Designing a nanobody against a MepB family protein from Arenibacter

The target was a MepB family protein from Arenibacter, possibly a single domain of it. The site was a largely hydrophobic patch of strands, bordered by a helical segment and by loops carrying polar and acidic side chains.

Target sequence: MPIDTCDLYITKLEMEKEGQTYEACSYELGTLKVRARRSKITPKKCGQFVTVWKRDENGQTTPFKDSDSIDLLVITSCQGSLLGQFIFPKSILVEKGIIASSKNRGKRGFRVYPPWSKPMNKTAQSTQRWQKNYFIYSEK

Starting nanobody: QVQLVETGGGLVQPGGSLRLSCTASGFTGNRILMTWYRQAPGKQRELVAVIIVPADLTNYTDSVRGRFTISRDNTKNMVYLQMNSLKPEDTAVYYCNVNRRRSWGQGTQVTVSS

A model of the two together, with the target as the first chain:
């Protein structure tokens, strides 16, 4: 399955042409526009990494913008038997500078810290602290 | 062990109102995504309404927009569905769900008959 959903009634599920390494897809939940990803564990760094970019008219990668048709970013994270999802509304992604706005350039990717992660530096700990509020564990 | 219990259904005339309630017992952790679904006889279960906390972002299927309102009470672990201007087409068993869990409650029957 390209994404892990418990909602049997999603609509307009599409695999994105790019980002297959992160299982990128989009779908609708009601009329909410969802972009979904699976984060990846990387060597030497705590937490997991996920890409969240699109291409502009010139073919260049660019962050999502607050004007883009996206309501939620859903990121599935797993590590061994631990599994869960971050459910990020656009508003928090704009506030935290992940989605571009008049105040921030946005990011093409960022790290997520599921609650089971143990980041050692203060910046990562602060990131985990706000991200925990958007995380749910999945049923096994 | 999480259990979902839907209440508040009943028999009502067209144009009437009902308020459905959902409780989750045994649940731990964040309650971020709360949804109402319904299943009419002979049809697949369909999404009715969703609320996403903490921003209280809400959305509805088109057939109920403007008539139904989803809400929640964080302190009581309650999710509600206020259903106004009910139509015979709203007749269904209504189910709630929290965080897209795979287990379902028994639902609550709503019957709108002329």
């Amino acid at each position: 399955m390209p994404i892990d959903t418990c909602d049997l009634y999603i609509t307009k599920l599409e695999m994105e042409k790019e980002g297959q390494t992160y299982e990128a897809c989009s779908y609708e939940l009601g009329t909410l526009k969802v972009r979904a990803r699976r984060s990846k564990i990387t060597p030497k760094k705590c937490g997991q990494f996920v890409t969240v970019w699109k291409r502009d008219e010139n073919g260049q990668t660019t962050p999502f913008k607050d004007s883009d048709s996206i309501d939620l970013l859903v990121i599935t994270s797993c590590q061994g038997s631990l599994l869960g999802q971050f459910i990020f509304p656009k508003s928090i992604l704009v506030e935290k500078g992940i989605i571009a706005s008049s105040k921030n350039r946005g990011k093409r990717g960022f790290r997520v810290y599921p609650p089971w992660s143990k980041p050692m530096n203060k910046t990562a700990q602060s990131t985990q602290r706000w991200q925990k509020n958007y995380f749910i564990y999945s049923e096994k | 062990q999480v259990q979902l219990v839907e209440t508040g259904g009943g028999l009502v005339q067209p144009g009437g109102s009902l308020r459905l309630s959902c409780t989750a017992s045994g649940f731990t952790g964040n309650r971020i995504l709360m949804t109402w679904y319904r299943q009419a006889p002979g049809k697949q279960r369909e999404l009715v309404a969703v609320i996403i906390v903490p921003a209280d972002l809400t959305n509805y299927t088109d057939s109920v927009r403007g008539r139904f309102t989803i809400s929640r009470d964080n302190t009581k672990n309650m999710v509600y569905l206020q259903m106004n201007s009910l139509k015979p087409e709203d007749t269904a068993v209504y189910y709630c769900n929290v965080n897209r869990r795979r287990s379902w409650g028994q639902g609550t029957q709503v019957t709108v008959s002329s």

Residues are numbered sequentially along each chain, not by an antibody scheme. All structures and binding changes here were computed, with nothing measured in the lab.

At the start, the nanobody's CDR1 sat against target Ile87 and the Lys132 to Ile136 stretch, while CDR2 met target Thr31, Leu32, Leu72 and Tyr134. In CDR3, Arg101 and Arg102 formed salt bridges with target Glu139 and Asp4, respectively. Each candidate was built on the best design so far, the incumbent, and compared with it.

1. The R101I+S103T candidate was predicted to perform on par with the incumbent. In CDR3, Arg101 had packed against target Glu139 and paired with its charge, while Ser103 only grazed it. Neither replacement made a lasting contact, and binder Arg102 lost its backbone hydrogen bond to that glutamate. The Arg101 salt bridge therefore seemed dispensable, as exposed ion pairs often are. Neither change was kept.

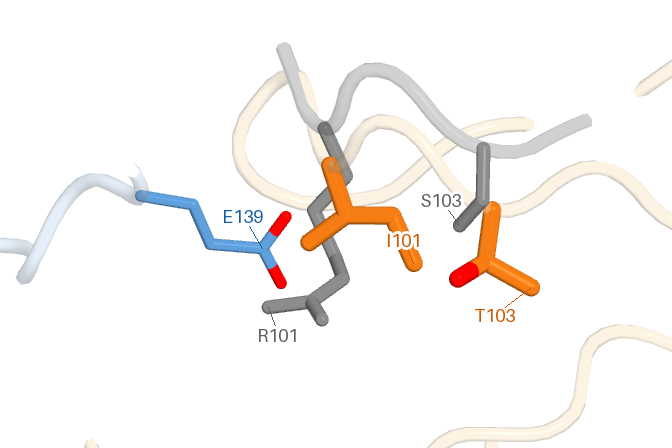
R101I+S103T beside target Glu139, with old side chains in gray, new ones in orange and the target in blue. Each close-up shows one of several predicted models, with close polar atoms joined by dashes; only those that persist from model to model count as bonds in the text.

2. The V53A candidate's predicted affinity for the target increased greatly. This CDR2 position had no persistent target contact as either valine or alanine, so the contacts did not explain the gain. A smaller, unbranched side chain may have let the loop settle more comfortably. This candidate became the incumbent.

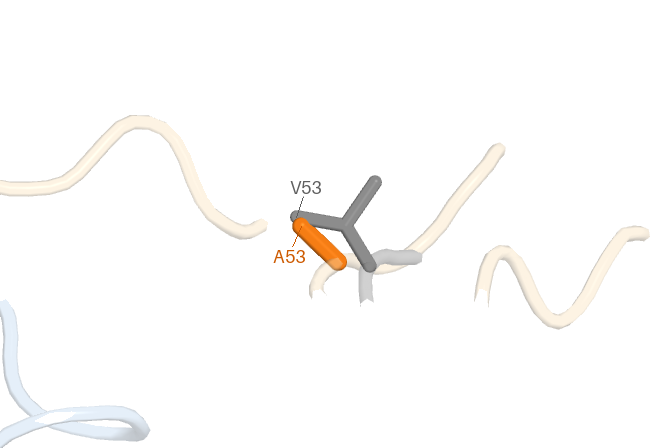
V53A, with no target residue near enough to be drawn.

3. When L33P+R102F was modeled, the complex was severely destabilized. Leu33 in CDR1 had rested on target Ile87, and Arg102 in CDR3 had touched target Cys6 and made hydrogen bonds with Glu139 and Lys140. Afterward, the nanobody could not be placed reliably. Proline may have distorted the backbone, or phenylalanine may have suited the polar edge poorly, but the two effects could not be separated. Both changes were dropped.

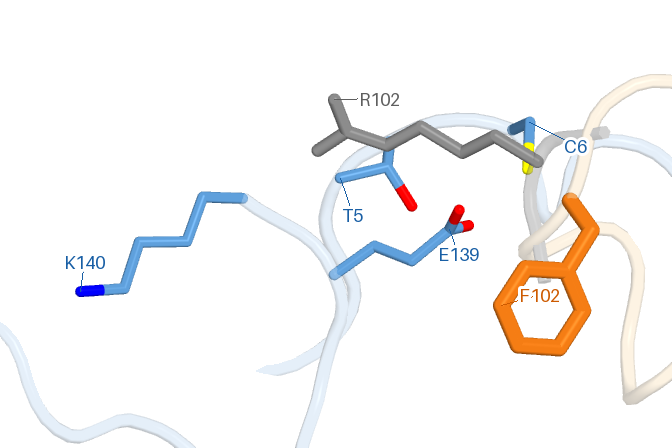
R102F laid onto the earlier design's pose, with target Thr5, Cys6, Glu139 and Lys140.

4. As a result of L57I, predicted affinity was gained. Leu57 in CDR2 had only brushed target Leu32 and Leu72, whereas isoleucine packed against target Pro89. The two side chains are equal in size and similarly hydrophobic, so the benefit probably came from shape, with the branch point moved nearer the backbone. The change was carried forward.

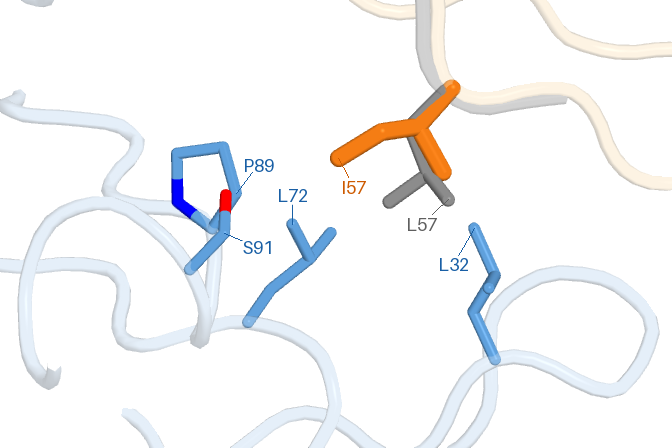
L57I among target Leu32, Leu72, Pro89 and Ser91.

5. Set against the incumbent, N30R+I32W was far inferior in computed binding. In CDR1, Asn30 had hydrogen bonded to the backbone of target Lys132 and Phe135, and Ile32 had nestled among target Ile87, Tyr134, Phe135 and Ile136. With both enlarged, no dependable binding arrangement emerged. Crowding was a plausible cause, though neither change was tested alone. The incumbent stayed.

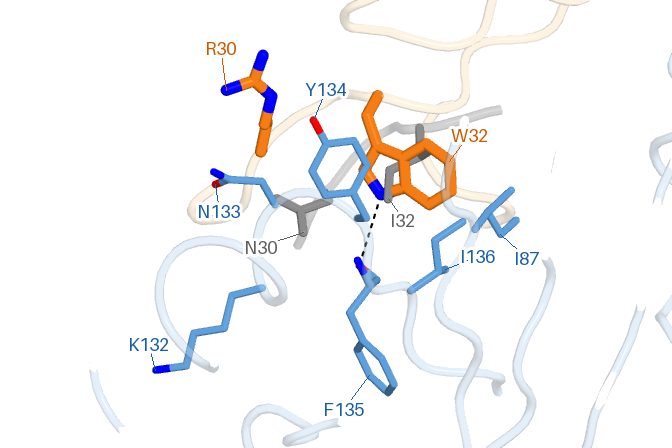
N30R+I32W with target Ile87 and the Lys132 to Ile136 stretch.

6. The N59D candidate was predicted to perform better than the incumbent. Asn59 in CDR2 had hydrogen bonded to both the backbone and side chain of target Thr31 and leaned on target Leu32. Aspartate preserved all of this and also packed against Thr31, perhaps because its carboxylate fitted the loop's hydrogen bond donors well in this background. Elsewhere, binder Arg102 gained packing with target Glu139, and binder Leu33 lost touch with target Leu29. The change was kept.

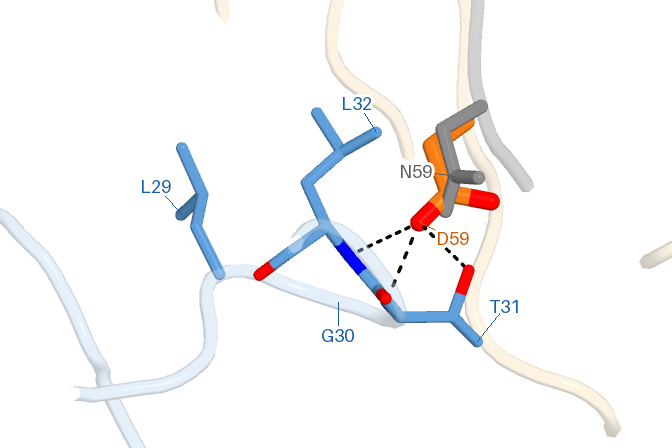
N59D next to target Leu29, Gly30, Thr31 and Leu32.

7. The I57V+R101K candidate's predicted affinity was maintained. Valine in CDR2 still reached target Pro89, and lysine in CDR3 still lay against target Glu139, although without the salt bridge. Binder Asn30 also lost its hydrogen bond to the backbone of target Phe135. Once again, the ion pair at position 101 appeared to matter little. Neither change was adopted.

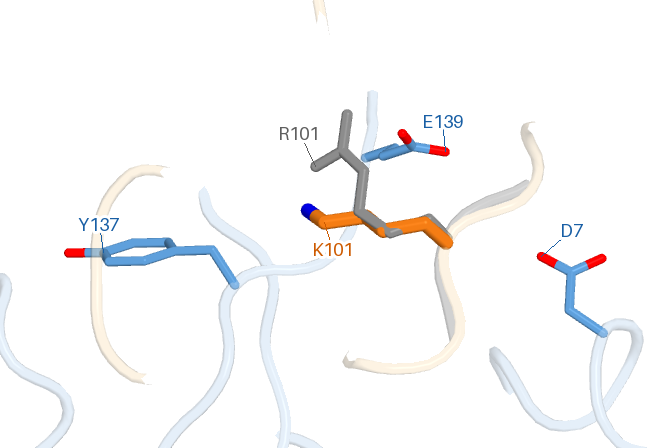
R101K with target Asp7, Tyr137 and Glu139.

8. When R31L+V50L was modeled, the complex was stabilized. Position 31 in CDR1 had no steady partner before or after. In CDR2, Val50 had scarcely reached target Leu32, while the longer leucine packed against target Leu29. CDR1 contacts also shifted: Thr28 picked up target Tyr137, Asn30 lost its hydrogen bonds to the target backbone, and Ile32 left target Phe135. Better hydrophobic coverage could explain the gain, but neither change could be credited alone. Both entered the incumbent.

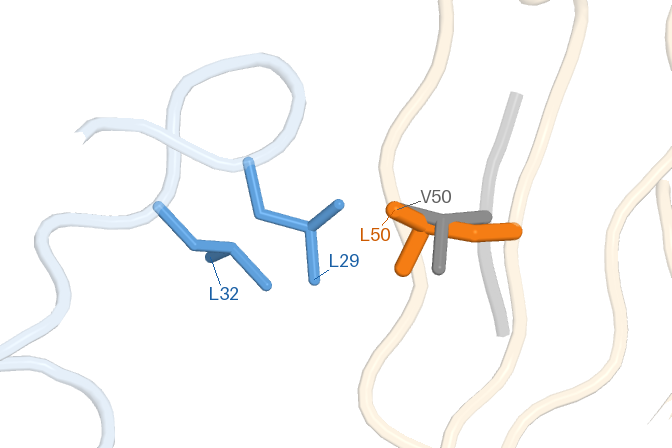
V50L with target Leu29 and Leu32.

9. With I57V, predicted affinity was neither gained nor lost. Binder Ile57 by now touched both target Leu32 and Pro89, and the shorter valine held only Pro89. Meanwhile, binder Ile52 gained contact with target Ile87 and binder Asp59 with target Leu32, which may have made up for the missing methyl group. Isoleucine was retained.

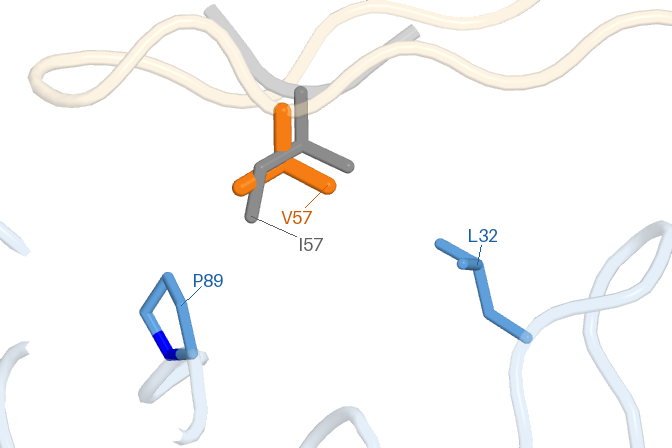
I57V beside target Leu32 and Pro89.

10. Compared with the incumbent, I57M was indistinguishable in computed binding. The flexible methionine covered target Leu32 and Pro89 as isoleucine had, and binder Asp59 added contact with Leu32. This CDR2 position seemed to accept various hydrophobic side chains provided they reached Pro89, which the original leucine had not. The incumbent was unchanged.

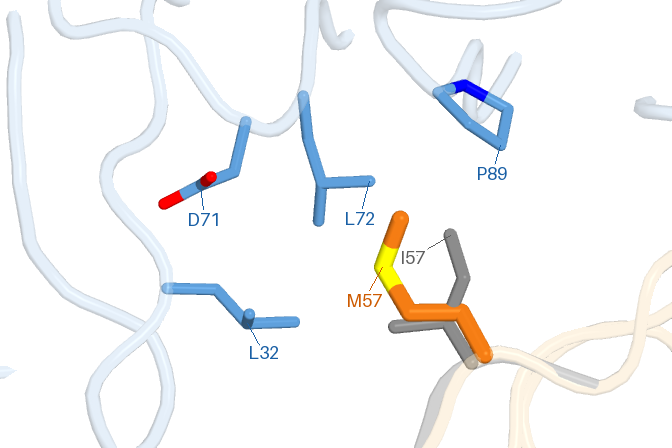
I57M among target Leu32, Asp71, Leu72 and Pro89.

11. The D59N reversion was predicted to perform about as well as the incumbent. Asparagine kept the hydrogen bonds to the backbone and side chain of target Thr31, while its packing moved from Thr31 to target Leu32. Aspartate's earlier advantage did not show in this background, suggesting that the charge itself was not essential. Asp59 stayed in the binder.

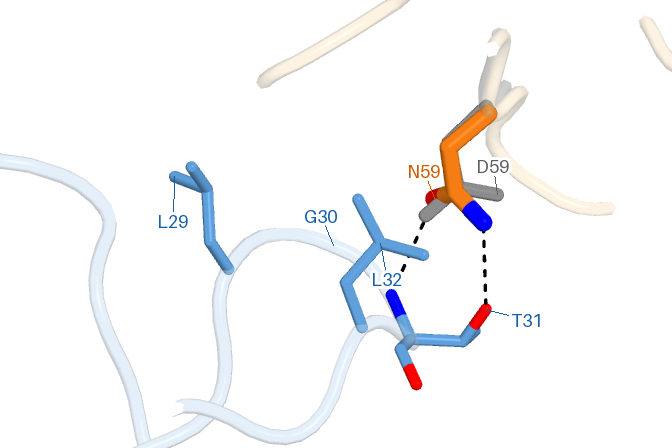
D59N alongside target Leu29, Gly30, Thr31 and Leu32.

12. The T28A candidate's expected affinity held steady. Alanine at this CDR1 position rested on target Tyr137 just as threonine had. A small nonpolar surface apparently sufficed against the aromatic ring, with no need for the hydroxyl. The change was not carried forward.

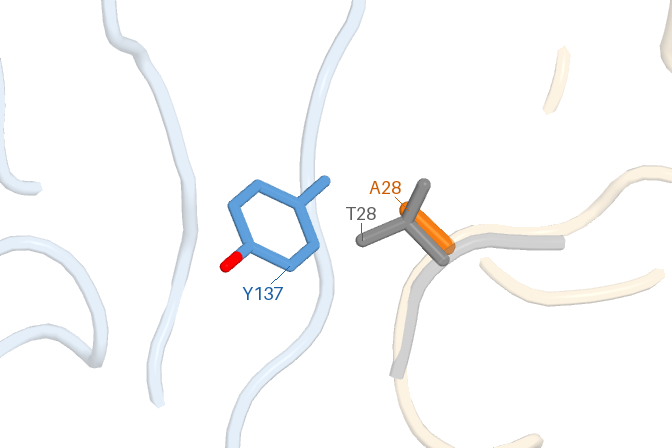
T28A beside target Tyr137.

13. When D59L was modeled, the complex was strongly destabilized. Leucine packed against target Leu29, Gly30 and Leu32, but its side chain could not replace aspartate's hydrogen bonds to target Thr31. Farther away, binder Thr28 and Tyr37 lost their packing with target Tyr137 and Tyr9, respectively, and binder Arg100 lost a hydrogen bond to target Tyr27, although binder Ile52 gained target Ile87. The polar link shared by aspartate and asparagine probably helped align the whole interface. The change was discarded.

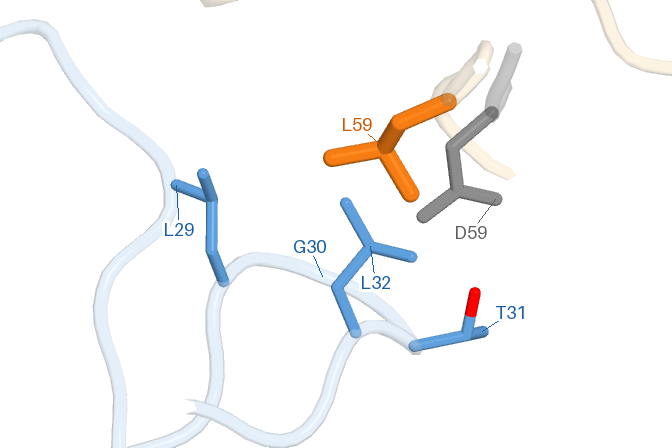
D59L with target Leu29, Gly30, Thr31 and Leu32.

14. As a result of L33V+I52F, predicted affinity fell. Valine in CDR1 only skimmed target Ile87, where leucine had packed, while phenylalanine in CDR2 extended the old contact with target Leu72 to Ile87 and Pro89. Binder Ala55 also reached Pro89, but binder Ile57 lost it, and binder Ile32 and Arg102 lost packing with target Tyr134 and Glu139, respectively. The ring may have won its contacts at its neighbors' expense, though this pair alone could not settle the blame. Neither change was kept.

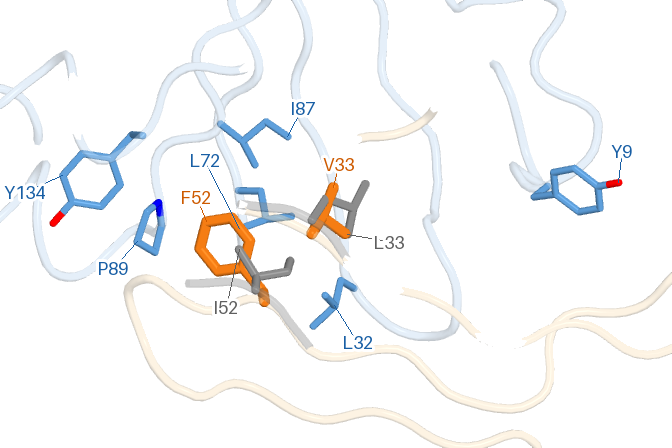
L33V+I52F with target Tyr9, Leu32, Leu72, Ile87, Pro89 and Tyr134.

15. Set against the incumbent, I32F+S103N was far inferior in predicted binding. Ile32 in CDR1 had lain against target Tyr134 and Ile136, whereas phenylalanine met Ile87 and Ile136, and the nanobody shifted on the target. Binder Thr28 lost target Tyr137, and target Glu139 lost its packing with binder Arg101 and its backbone hydrogen bond from binder Arg102, while binder Asp59 gained target Leu32. Position 103 in CDR3 had no lasting contact either way, making the bulky ring the likelier, though unproven, cause. The incumbent stood.

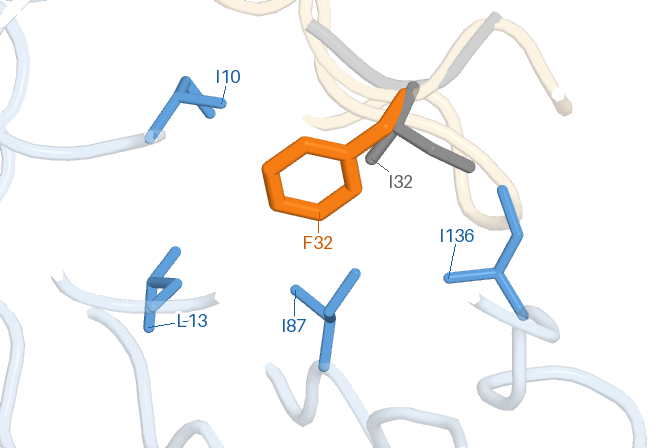
I32F with the old binder laid onto the new pose, showing target Ile10, Leu13, Ile87 and Ile136.

16. On its own, L33V was predicted to perform on par with the incumbent. Valine packed against target Ile87 as leucine had, so a smaller aliphatic residue seemed adequate at this CDR1 position. That pointed to I52F, alone or in combination with valine, as the problem in candidate 14. Leu33 was retained.

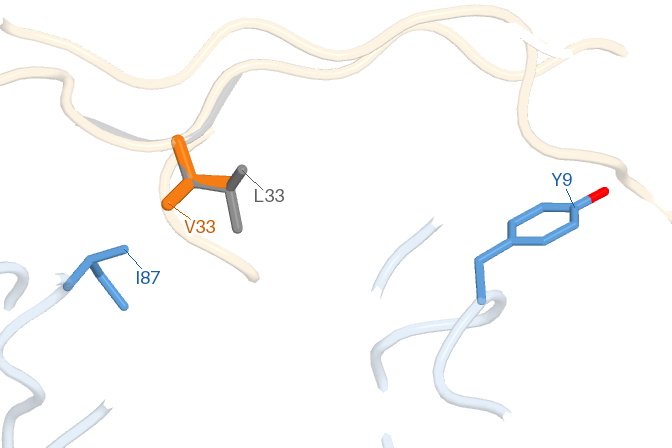
L33V beside target Tyr9 and Ile87.

The best design overall was candidate 8, carrying R31L+V50L+V53A+L57I+N59D. It was predicted to bind far better than the starting nanobody, and its interface was modeled with confidence.

Final sequence: QVQLVETGGGLVQPGGSLRLSCTASGFTGNLILMTWYRQAPGKQRELVALIIAPADITDYTDSVRGRFTISRDNTKNMVYLQMNSLKPEDTAVYYCNVNRRRSWGQGTQVTVSS

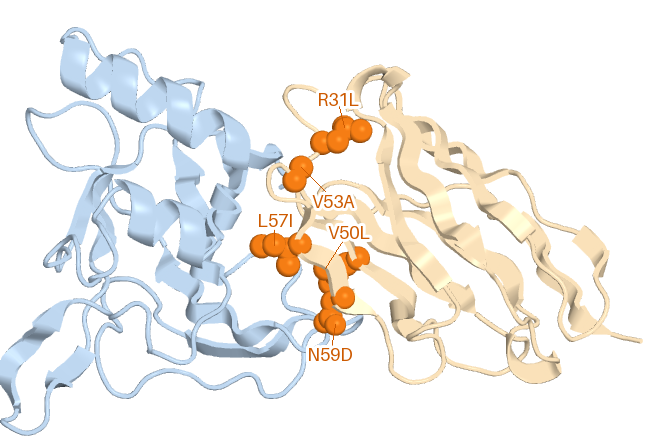
The whole final complex, with the target in pale blue, the binder in pale orange and side chains that differ from the start as orange spheres.

For this target, the predictions favored moderately sized aliphatic side chains across the hydrophobic patch. Binder Ile32 covered target Tyr134 and Ile136, leucine or valine at 33 met target Ile87, binder Leu50 (introduced together with Leu31) met target Leu29, and binder Ile52 met target Leu72. Isoleucine, valine or methionine at 57 served to reach target Pro89. Alanine at 53 was strongly preferred to valine despite making no steady contact.

Around the edge, the predictions favored aspartate or asparagine at binder position 59, hydrogen bonded to target Thr31. The final model also had framework Tyr37 and Leu47 against target Tyr9, and binder Arg100 hydrogen bonded to target Tyr9, Tyr27 and Gln85, though these positions were never varied. Binder Arg102 paired with target Asp4 and was never changed alone, while positions 28 and 101 tolerated the substitutions tried.

The predictions disfavored trading the hydrogen bonds at 59 for hydrophobic contact, and every candidate with an aromatic residue at 32 or 52 fared worse, although each carried a second change. Proline at 33 combined with phenylalanine at 102 was also a pairing to avoid.